Researcher: The target is a putative DNA-binding, helix-turn-helix domain protein from a viral metagenome: MKRRNDMDVCADILRTVKEKGGAKKTHLVYGANLNFKMVNRYMKRLLIAGLVVHEAGHGSRDRGLYNITEEGETYLKRYMDATDMLGPMVEVSA

The starting nanobody, numbered sequentially along the chain: EVQLVESGGGVVQPGGSLRLSCVASRISVRDKVMAWYRQTPGNQRDWLATIAVRGSTYYADSVKGRFTVSRDNAKNTVYLQMNSLRPEDTALYYCRDDLDGYWGQGTLVTVSS

Predicted complex (target, then binder):
């Protein structure tokens, strides 16, 4: 079973937010493969770190949207650059 | 009980400036993600600016370069400096603790000739 560390989860969330151009919590449940409790925990951490902003409001049943910040884009770029240094997984052939 | 109290709204001519204040009680603004929003009649509240815990600031495109959010931890206060005001900036302005979901009551800004 592949385990995601916190950096992997944060990258999955940020990618989902960026791809959606603004994401609801439900998008993050499915897009980052998390339950609502974990989404709430990670989103609080991302808000504190300044990697996302929450555009709260009364649309969509008062849920608002999360959007990526410049700092969040930097995190995602650095994450992808680090991952790219390892290259793609090498499959073992018979 | 957490309270956020906005002040500094008023009537100003186009091109003028105002500074809004948001004084918090029962929370410390140092530890929160604080934001400003505004609402015009018949519309939803629009996000304007955010100041993160570490001090980074973020702005909606409509106000970038004209508005500046800042905070004074000693006074437990968040500010919105609004410059180059336009008639479309006329709205009720709200402060929010975006981390915990607390709203202020709003302060009215009117920009008219």

Modeller: All structures and effects on binding here are computed, not measured.

Researcher: What happens with asparagine in place of the nanobody's Ser56, leucine in place of Tyr58, lysine in place of Arg96 and tryptophan in place of Asp98?

Modeller: That design is expected to be a much weaker binder, and has no reliable pose. In the starting design, Tyr58 in CDR2 hydrogen-bonds to the target's Gly50 backbone and lies against its Val53, Thr69 and Glu71. In CDR3, Arg96 rests on the target's Ala56, while the nanobody's Ser56 and Asp98 only graze the surface. No single change can be blamed, and all are dropped.

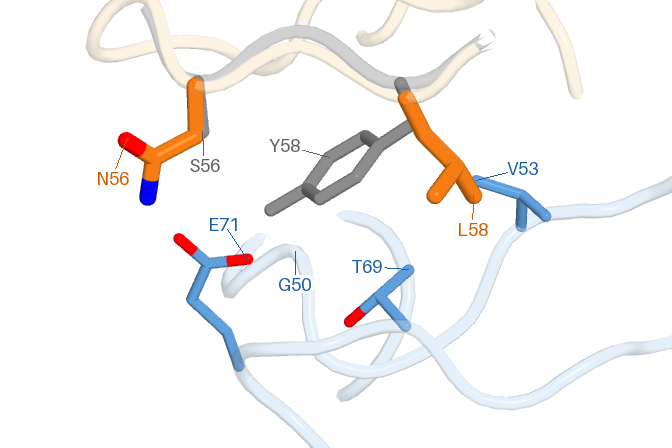
Leucine in place of Tyr58 and asparagine in place of Ser56, overlaid on the earlier pose near the target's Gly50, Val53, Thr69 and Glu71, with old side chains gray, new ones orange and target residues blue. These views use one predicted model apiece and draw its polar contacts as dashes; the text counts only contacts that most of the models share.

Researcher: What about phenylalanine in place of Arg96?

Modeller: It is expected to be a stronger binder, and becomes the best design so far. The ring rests on the target's Ala56 as arginine did, and may suit that small nonpolar side chain better. The nanobody's Asp98 gains packing and a hydrogen bond with the target's His54, and framework Gln44 gains a hydrogen bond to the target's His58. Meanwhile, framework Tyr37 loses its bond to the target's His54 backbone, and Leu99 in CDR3 leaves the target's Lys44.

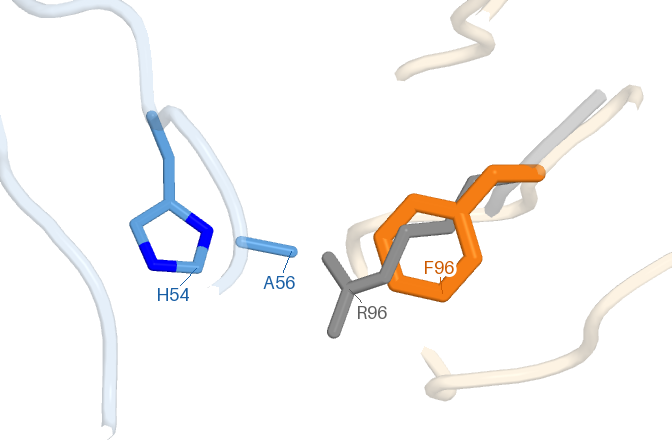
Phenylalanine in place of Arg96, beside the target's His54 and Ala56.

Researcher: Keeping that, what does histidine in place of Tyr58 do?

Modeller: This design is expected to be a stronger binder too, so the change stays. Tyrosine was hydrogen-bonding to the target's Gly50 backbone and Glu71, and touching its Val53, Thr69 and Glu71. The smaller histidine keeps only the Thr69 contact, and the nanobody's Ser56 also loses a hydrogen bond to Glu71. The contacts don't explain the gain.

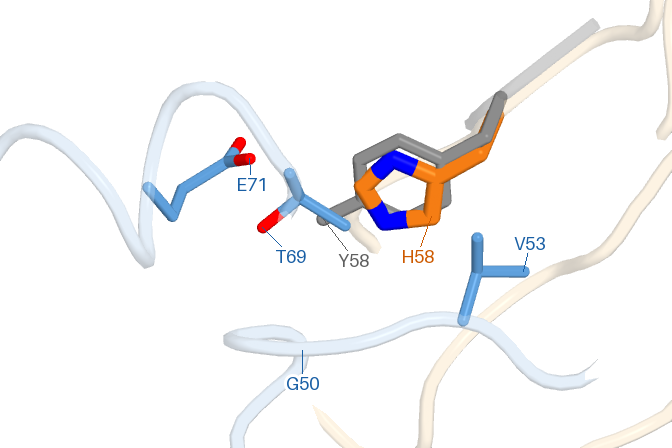
Histidine in place of Tyr58, near the target's Gly50, Val53, Thr69 and Glu71.

Researcher: In CDR2, what about proline in place of Ala52, tyrosine in place of Arg54, arginine in place of Gly55 and lysine in place of Ser56?

Modeller: Together they are expected to make a stronger binder, now the best design so far. The old residues touched the target lightly at most. Now Pro52 sits against the target's Gly50, and Tyr54 covers its Ile48 and Ala49. Arg55 hydrogen-bonds to the Ala49 backbone and leans on Ala49 and Glu71, while Lys56 forms salt bridges with Glu70 and Glu71. The nanobody's His58 also gains a hydrogen bond to Glu71. Positive charge plausibly suits this acidic helix, though no change can take the credit alone.

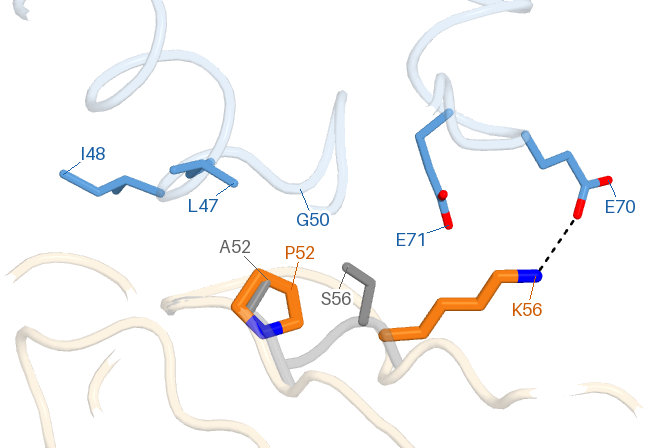
Proline in place of Ala52 and lysine in place of Ser56, with the target's Ile48, Gly50, Glu70 and Glu71.

Researcher: From there, what about tyrosine in place of Val33, leucine in place of Arg55, threonine in place of His58 and serine in place of Asp98?

Modeller: A much weaker binder is expected, with no dependable pose. Val33 in CDR1 was nestled against the target's Leu47 and Ile48, where tyrosine may be too large. The changes also remove the side chains that were hydrogen-bonding to the target's Ala49 backbone, Glu71 and His54. Their effects can't be separated here, and none is kept.

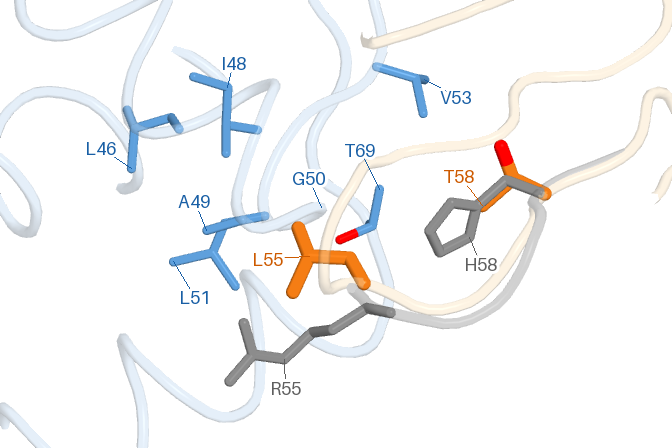
Leucine in place of Arg55 and threonine in place of His58, overlaid on the earlier pose near the target's Ala49, Gly50, Val53 and Thr69.

Researcher: And threonine in place of both Val33 and Pro52, serine in place of Tyr54 and arginine in place of Lys56?

Modeller: This too is expected to be a much weaker binder, and its placement is uncertain. Arginine keeps the charge that paired with the target's Glu70 and Glu71, but the other changes put small polar groups where the nanobody lay against the target's Leu47 through Gly50. Lost nonpolar contact could be the cause, though that is only an inference.

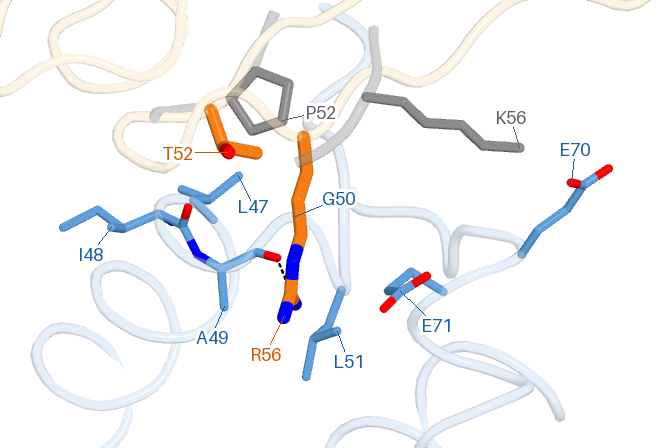
Threonine in place of Pro52 and arginine in place of Lys56, near the target's Leu47, Gly50, Glu70 and Glu71.

Researcher: Back on the best design so far, what about arginine in place of Leu99?

Modeller: It is expected to be a far weaker binder. Leucine at this CDR3 position fits against the target's Lys44, Leu47 and Ile48, whereas arginine retains only Ile48. A positive charge probably sits poorly on a nonpolar patch next to a lysine. A new contact between the nanobody's Arg55 and the target's Leu51 doesn't compensate.

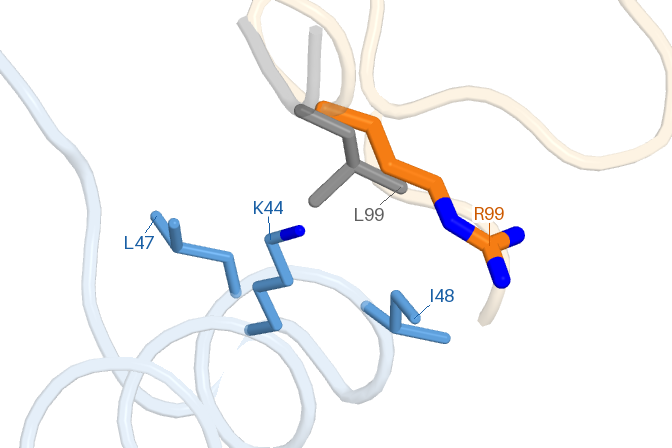
Arginine in place of Leu99, by the target's Lys44, Leu47 and Ile48.

Researcher: How does histidine in place of Asp98 fare?

Modeller: The expectation is a much weaker binder. Aspartate lies against the target's His54 and hydrogen-bonds to it, but with histidine no trustworthy pose emerges. Histidine can form hydrogen bonds too, so its bulk or lack of negative charge may be the difficulty.

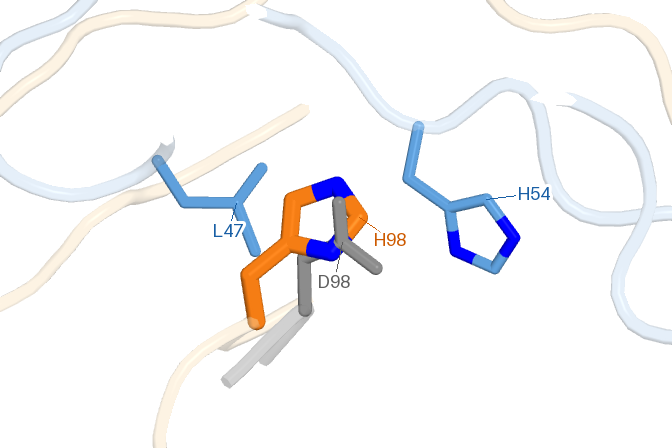
Histidine in place of Asp98, near the target's Leu47 and His54.

Researcher: And serine in place of Asp98, on its own?

Modeller: Again the design is expected to be a much weaker binder. Serine only brushes the target's His54, and the hydrogen bond is gone, perhaps because the side chain is too short. This change belonged to an earlier combination, and it is enough for a large predicted loss by itself.

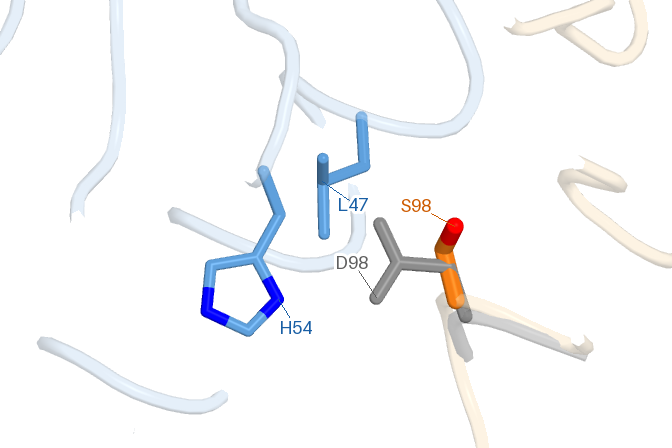
Serine in place of Asp98, near the target's Leu47 and His54.

Researcher: What about leucine in place of Asp98?

Modeller: That is expected to give a far weaker binder, without a settled pose. Leucine branches as aspartate does but cannot hydrogen-bond to the target's His54 through its side chain, which suggests that shape alone is not enough.

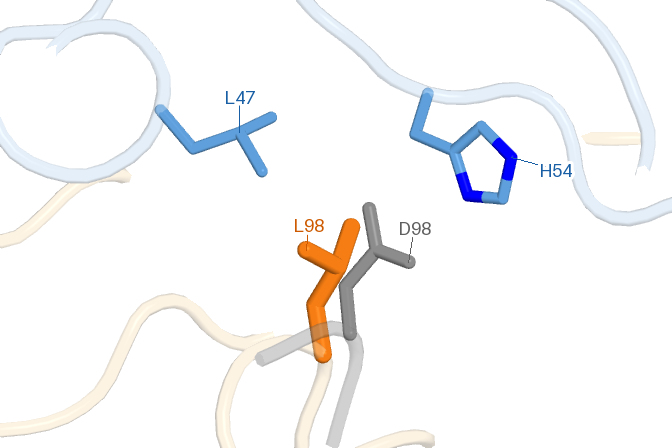
Leucine in place of Asp98, near the target's Leu47 and His54.

Researcher: What about lysine in place of Val33, phenylalanine in place of the nanobody's Val53, valine in place of Tyr54 and tyrosine in place of Asp98?

Modeller: This design is expected to be a much weaker binder and cannot be placed reliably. The first three positions all touched the target's Ile48, with the nanobody's Val53 also making a backbone-to-backbone hydrogen bond to it. Adding charge and reshaping the side chains there could disrupt the fit, but losing Asp98 might suffice.

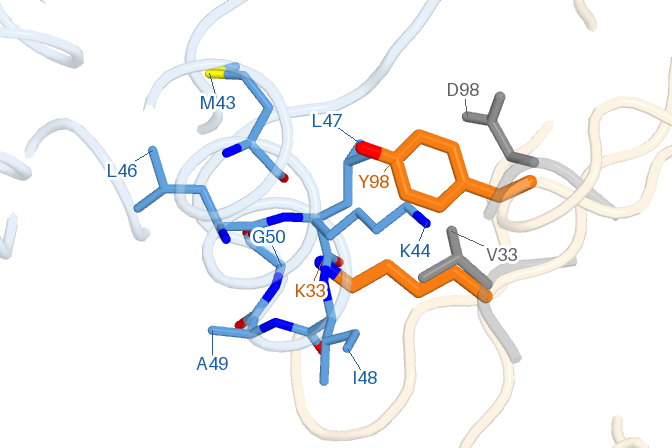
Tyrosine in place of Asp98 and lysine in place of Val33, overlaid on the earlier pose near the target's Lys44, Leu47 and Ile48.

Researcher: What does tyrosine in place of Pro52 do?

Modeller: It is expected to make a much weaker binder. Tyrosine keeps proline's contact with the target's Gly50, adds Leu47 and hydrogen-bonds to the target's Val52 backbone. However, the nanobody's Val33 loses contact with the target's Ile48, and its Val53 and Arg55 lose their hydrogen bonds to the Ile48 and Ala49 backbones. The large ring seems to gain its contacts at its neighbours' expense.

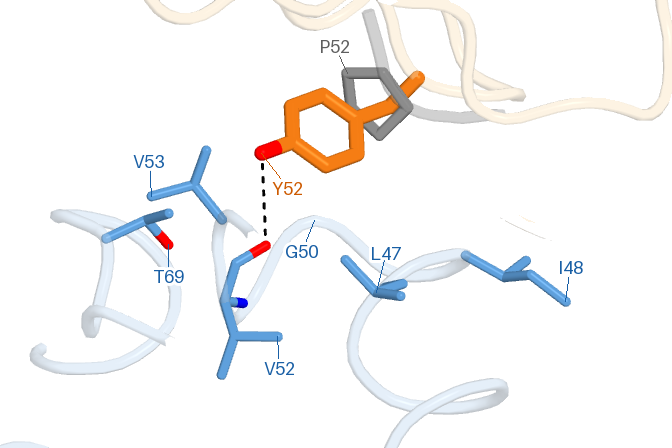
Tyrosine in place of Pro52, among the target's Leu47, Ile48, Gly50 and Val52.

Researcher: And leucine in place of Pro52?

Modeller: Here also a much weaker binder is expected, this time with no convincing pose. Like tyrosine, leucine is bulkier than proline or the original alanine, so the space beside the target's Gly50 may be tight. Proline might also help hold CDR2 in shape.

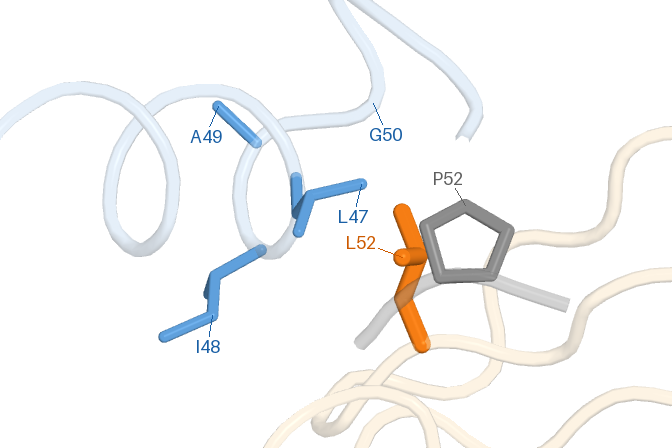
Leucine in place of Pro52, next to the target's Leu47 through Gly50.

Researcher: How about valine in place of Leu99?

Modeller: The design is expected to be a weaker binder. Where leucine met the target's Lys44, Leu47 and Ile48, the shorter valine only skims Lys44 and Ile48. The loss is milder than with arginine, suggesting that both nonpolar character and reach matter.

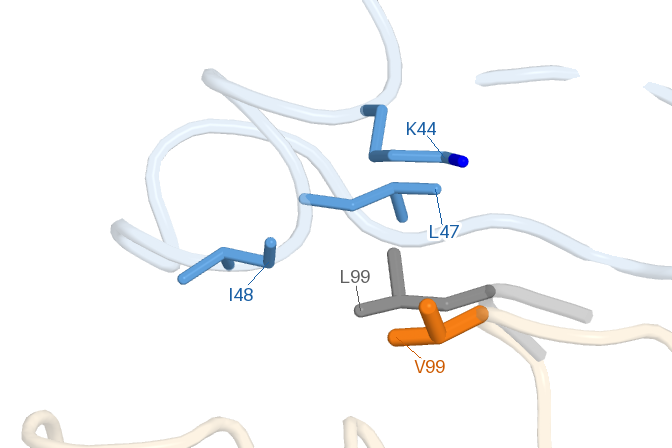
Valine in place of Leu99, by the target's Lys44, Leu47 and Ile48.

Researcher: What about serine in place of Arg30?

Modeller: It is expected to be about as strong a binder as the best design so far. Neither side chain at this CDR1 position makes lasting contact with the target, which probably explains the indifference. Arg30 stays.

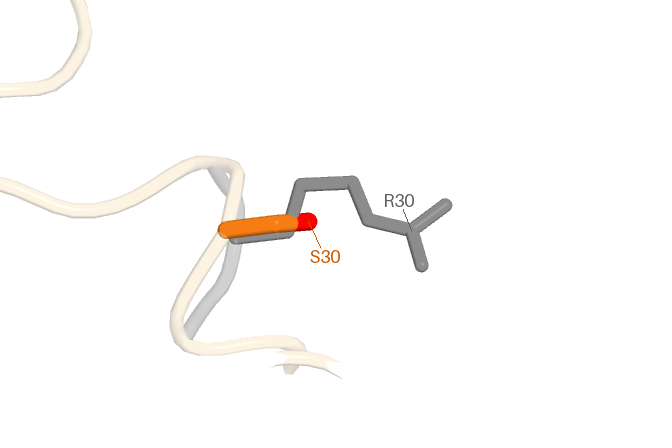
Serine in place of Arg30, with no target residue close enough to be drawn.

Researcher: And asparagine in place of Asp98?

Modeller: A weaker binder is expected, though the drop is smaller than with histidine, serine or leucine. Asparagine preserves both the packing and the hydrogen bond with the target's His54, so the contacts alone don't account for the loss. Aspartate's negative charge may make it the better partner for histidine.

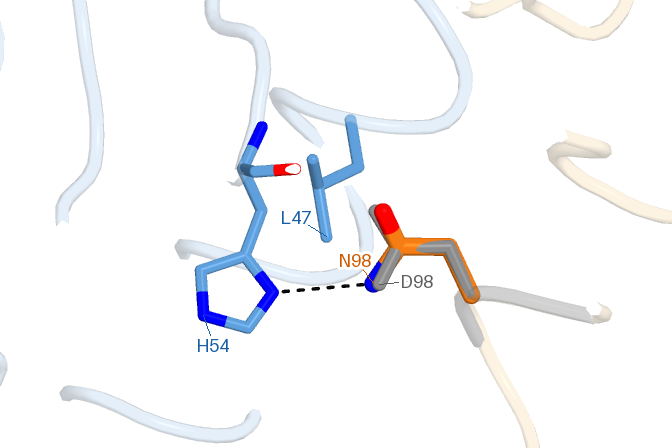
Asparagine in place of Asp98, near the target's Leu47 and His54.

Researcher: What happens with proline in place of Tyr54?

Modeller: That is expected to be a far weaker binder. Proline still touches the target's Ala49 but gives up Ile48. The nanobody's Arg55 loses its bond to the Ala49 backbone and its contact with Glu71, and its His58 loses the bond to Glu71, so proline may distort CDR2. Framework Arg45 gains a backbone hydrogen bond with the target's His58, without offsetting the loss.

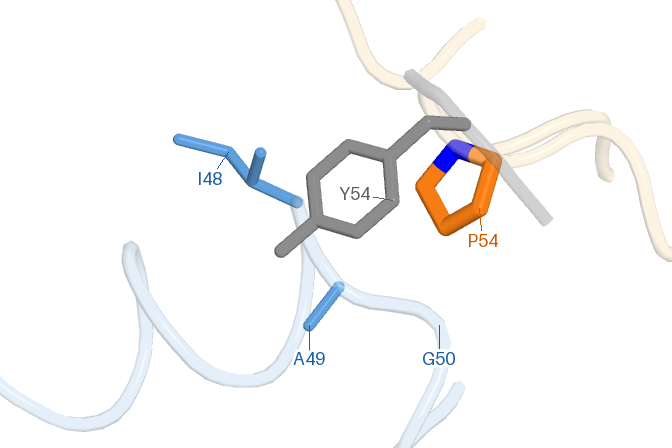
Proline in place of Tyr54, beside the target's Ile48, Ala49 and Gly50.

Researcher: Which design is best overall?

Modeller: The one carrying Pro52, Tyr54, Arg55, Lys56, His58 and Phe96. It is expected to be a much stronger binder than the starting nanobody, and its interface is predicted with confidence.

Its sequence is: EVQLVESGGGVVQPGGSLRLSCVASRISVRDKVMAWYRQTPGNQRDWLATIPVYRKTHYADSVKGRFTVSRDNAKNTVYLQMNSLRPEDTALYYCFDDLDGYWGQGTLVTVSS

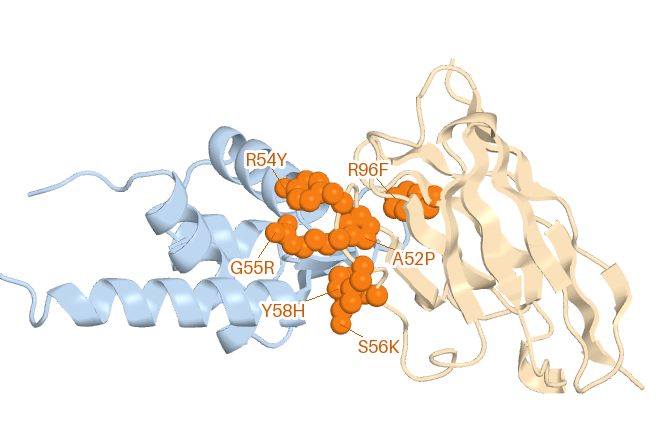
The whole final complex, with the target pale blue, the nanobody pale orange and side chains that differ from the start as orange spheres.

Researcher: So what does this target want from a binder?

Modeller: The predictions favor nonpolar cover for the target's helix from Lys44 to Ala49, supplied by the nanobody's Val33, Val53, Tyr54 and Leu99, with a compact residue such as Pro52 beside the target's Gly50. At the target's His54 they favor aspartate at nanobody position 98, and at its Ala56, phenylalanine at 96. Near the target's Glu70 and Glu71 they favor histidine at 58 and the basic Arg55 and Lys56, although that pair's benefit is seen only within a group of changes.

The framework takes part as well. Tyr37 hydrogen-bonds to the target's backbone at His54 and Ala56, Gln44 hydrogen-bonds to its His58, and Trp47 and Trp103 rest on its Glu55 and Ala56, but no design tests those positions.

On the nanobody, the predictions argue against replacing Asp98, adding bulk at 52, putting proline at 54, or using a shorter or positively charged side chain at 99.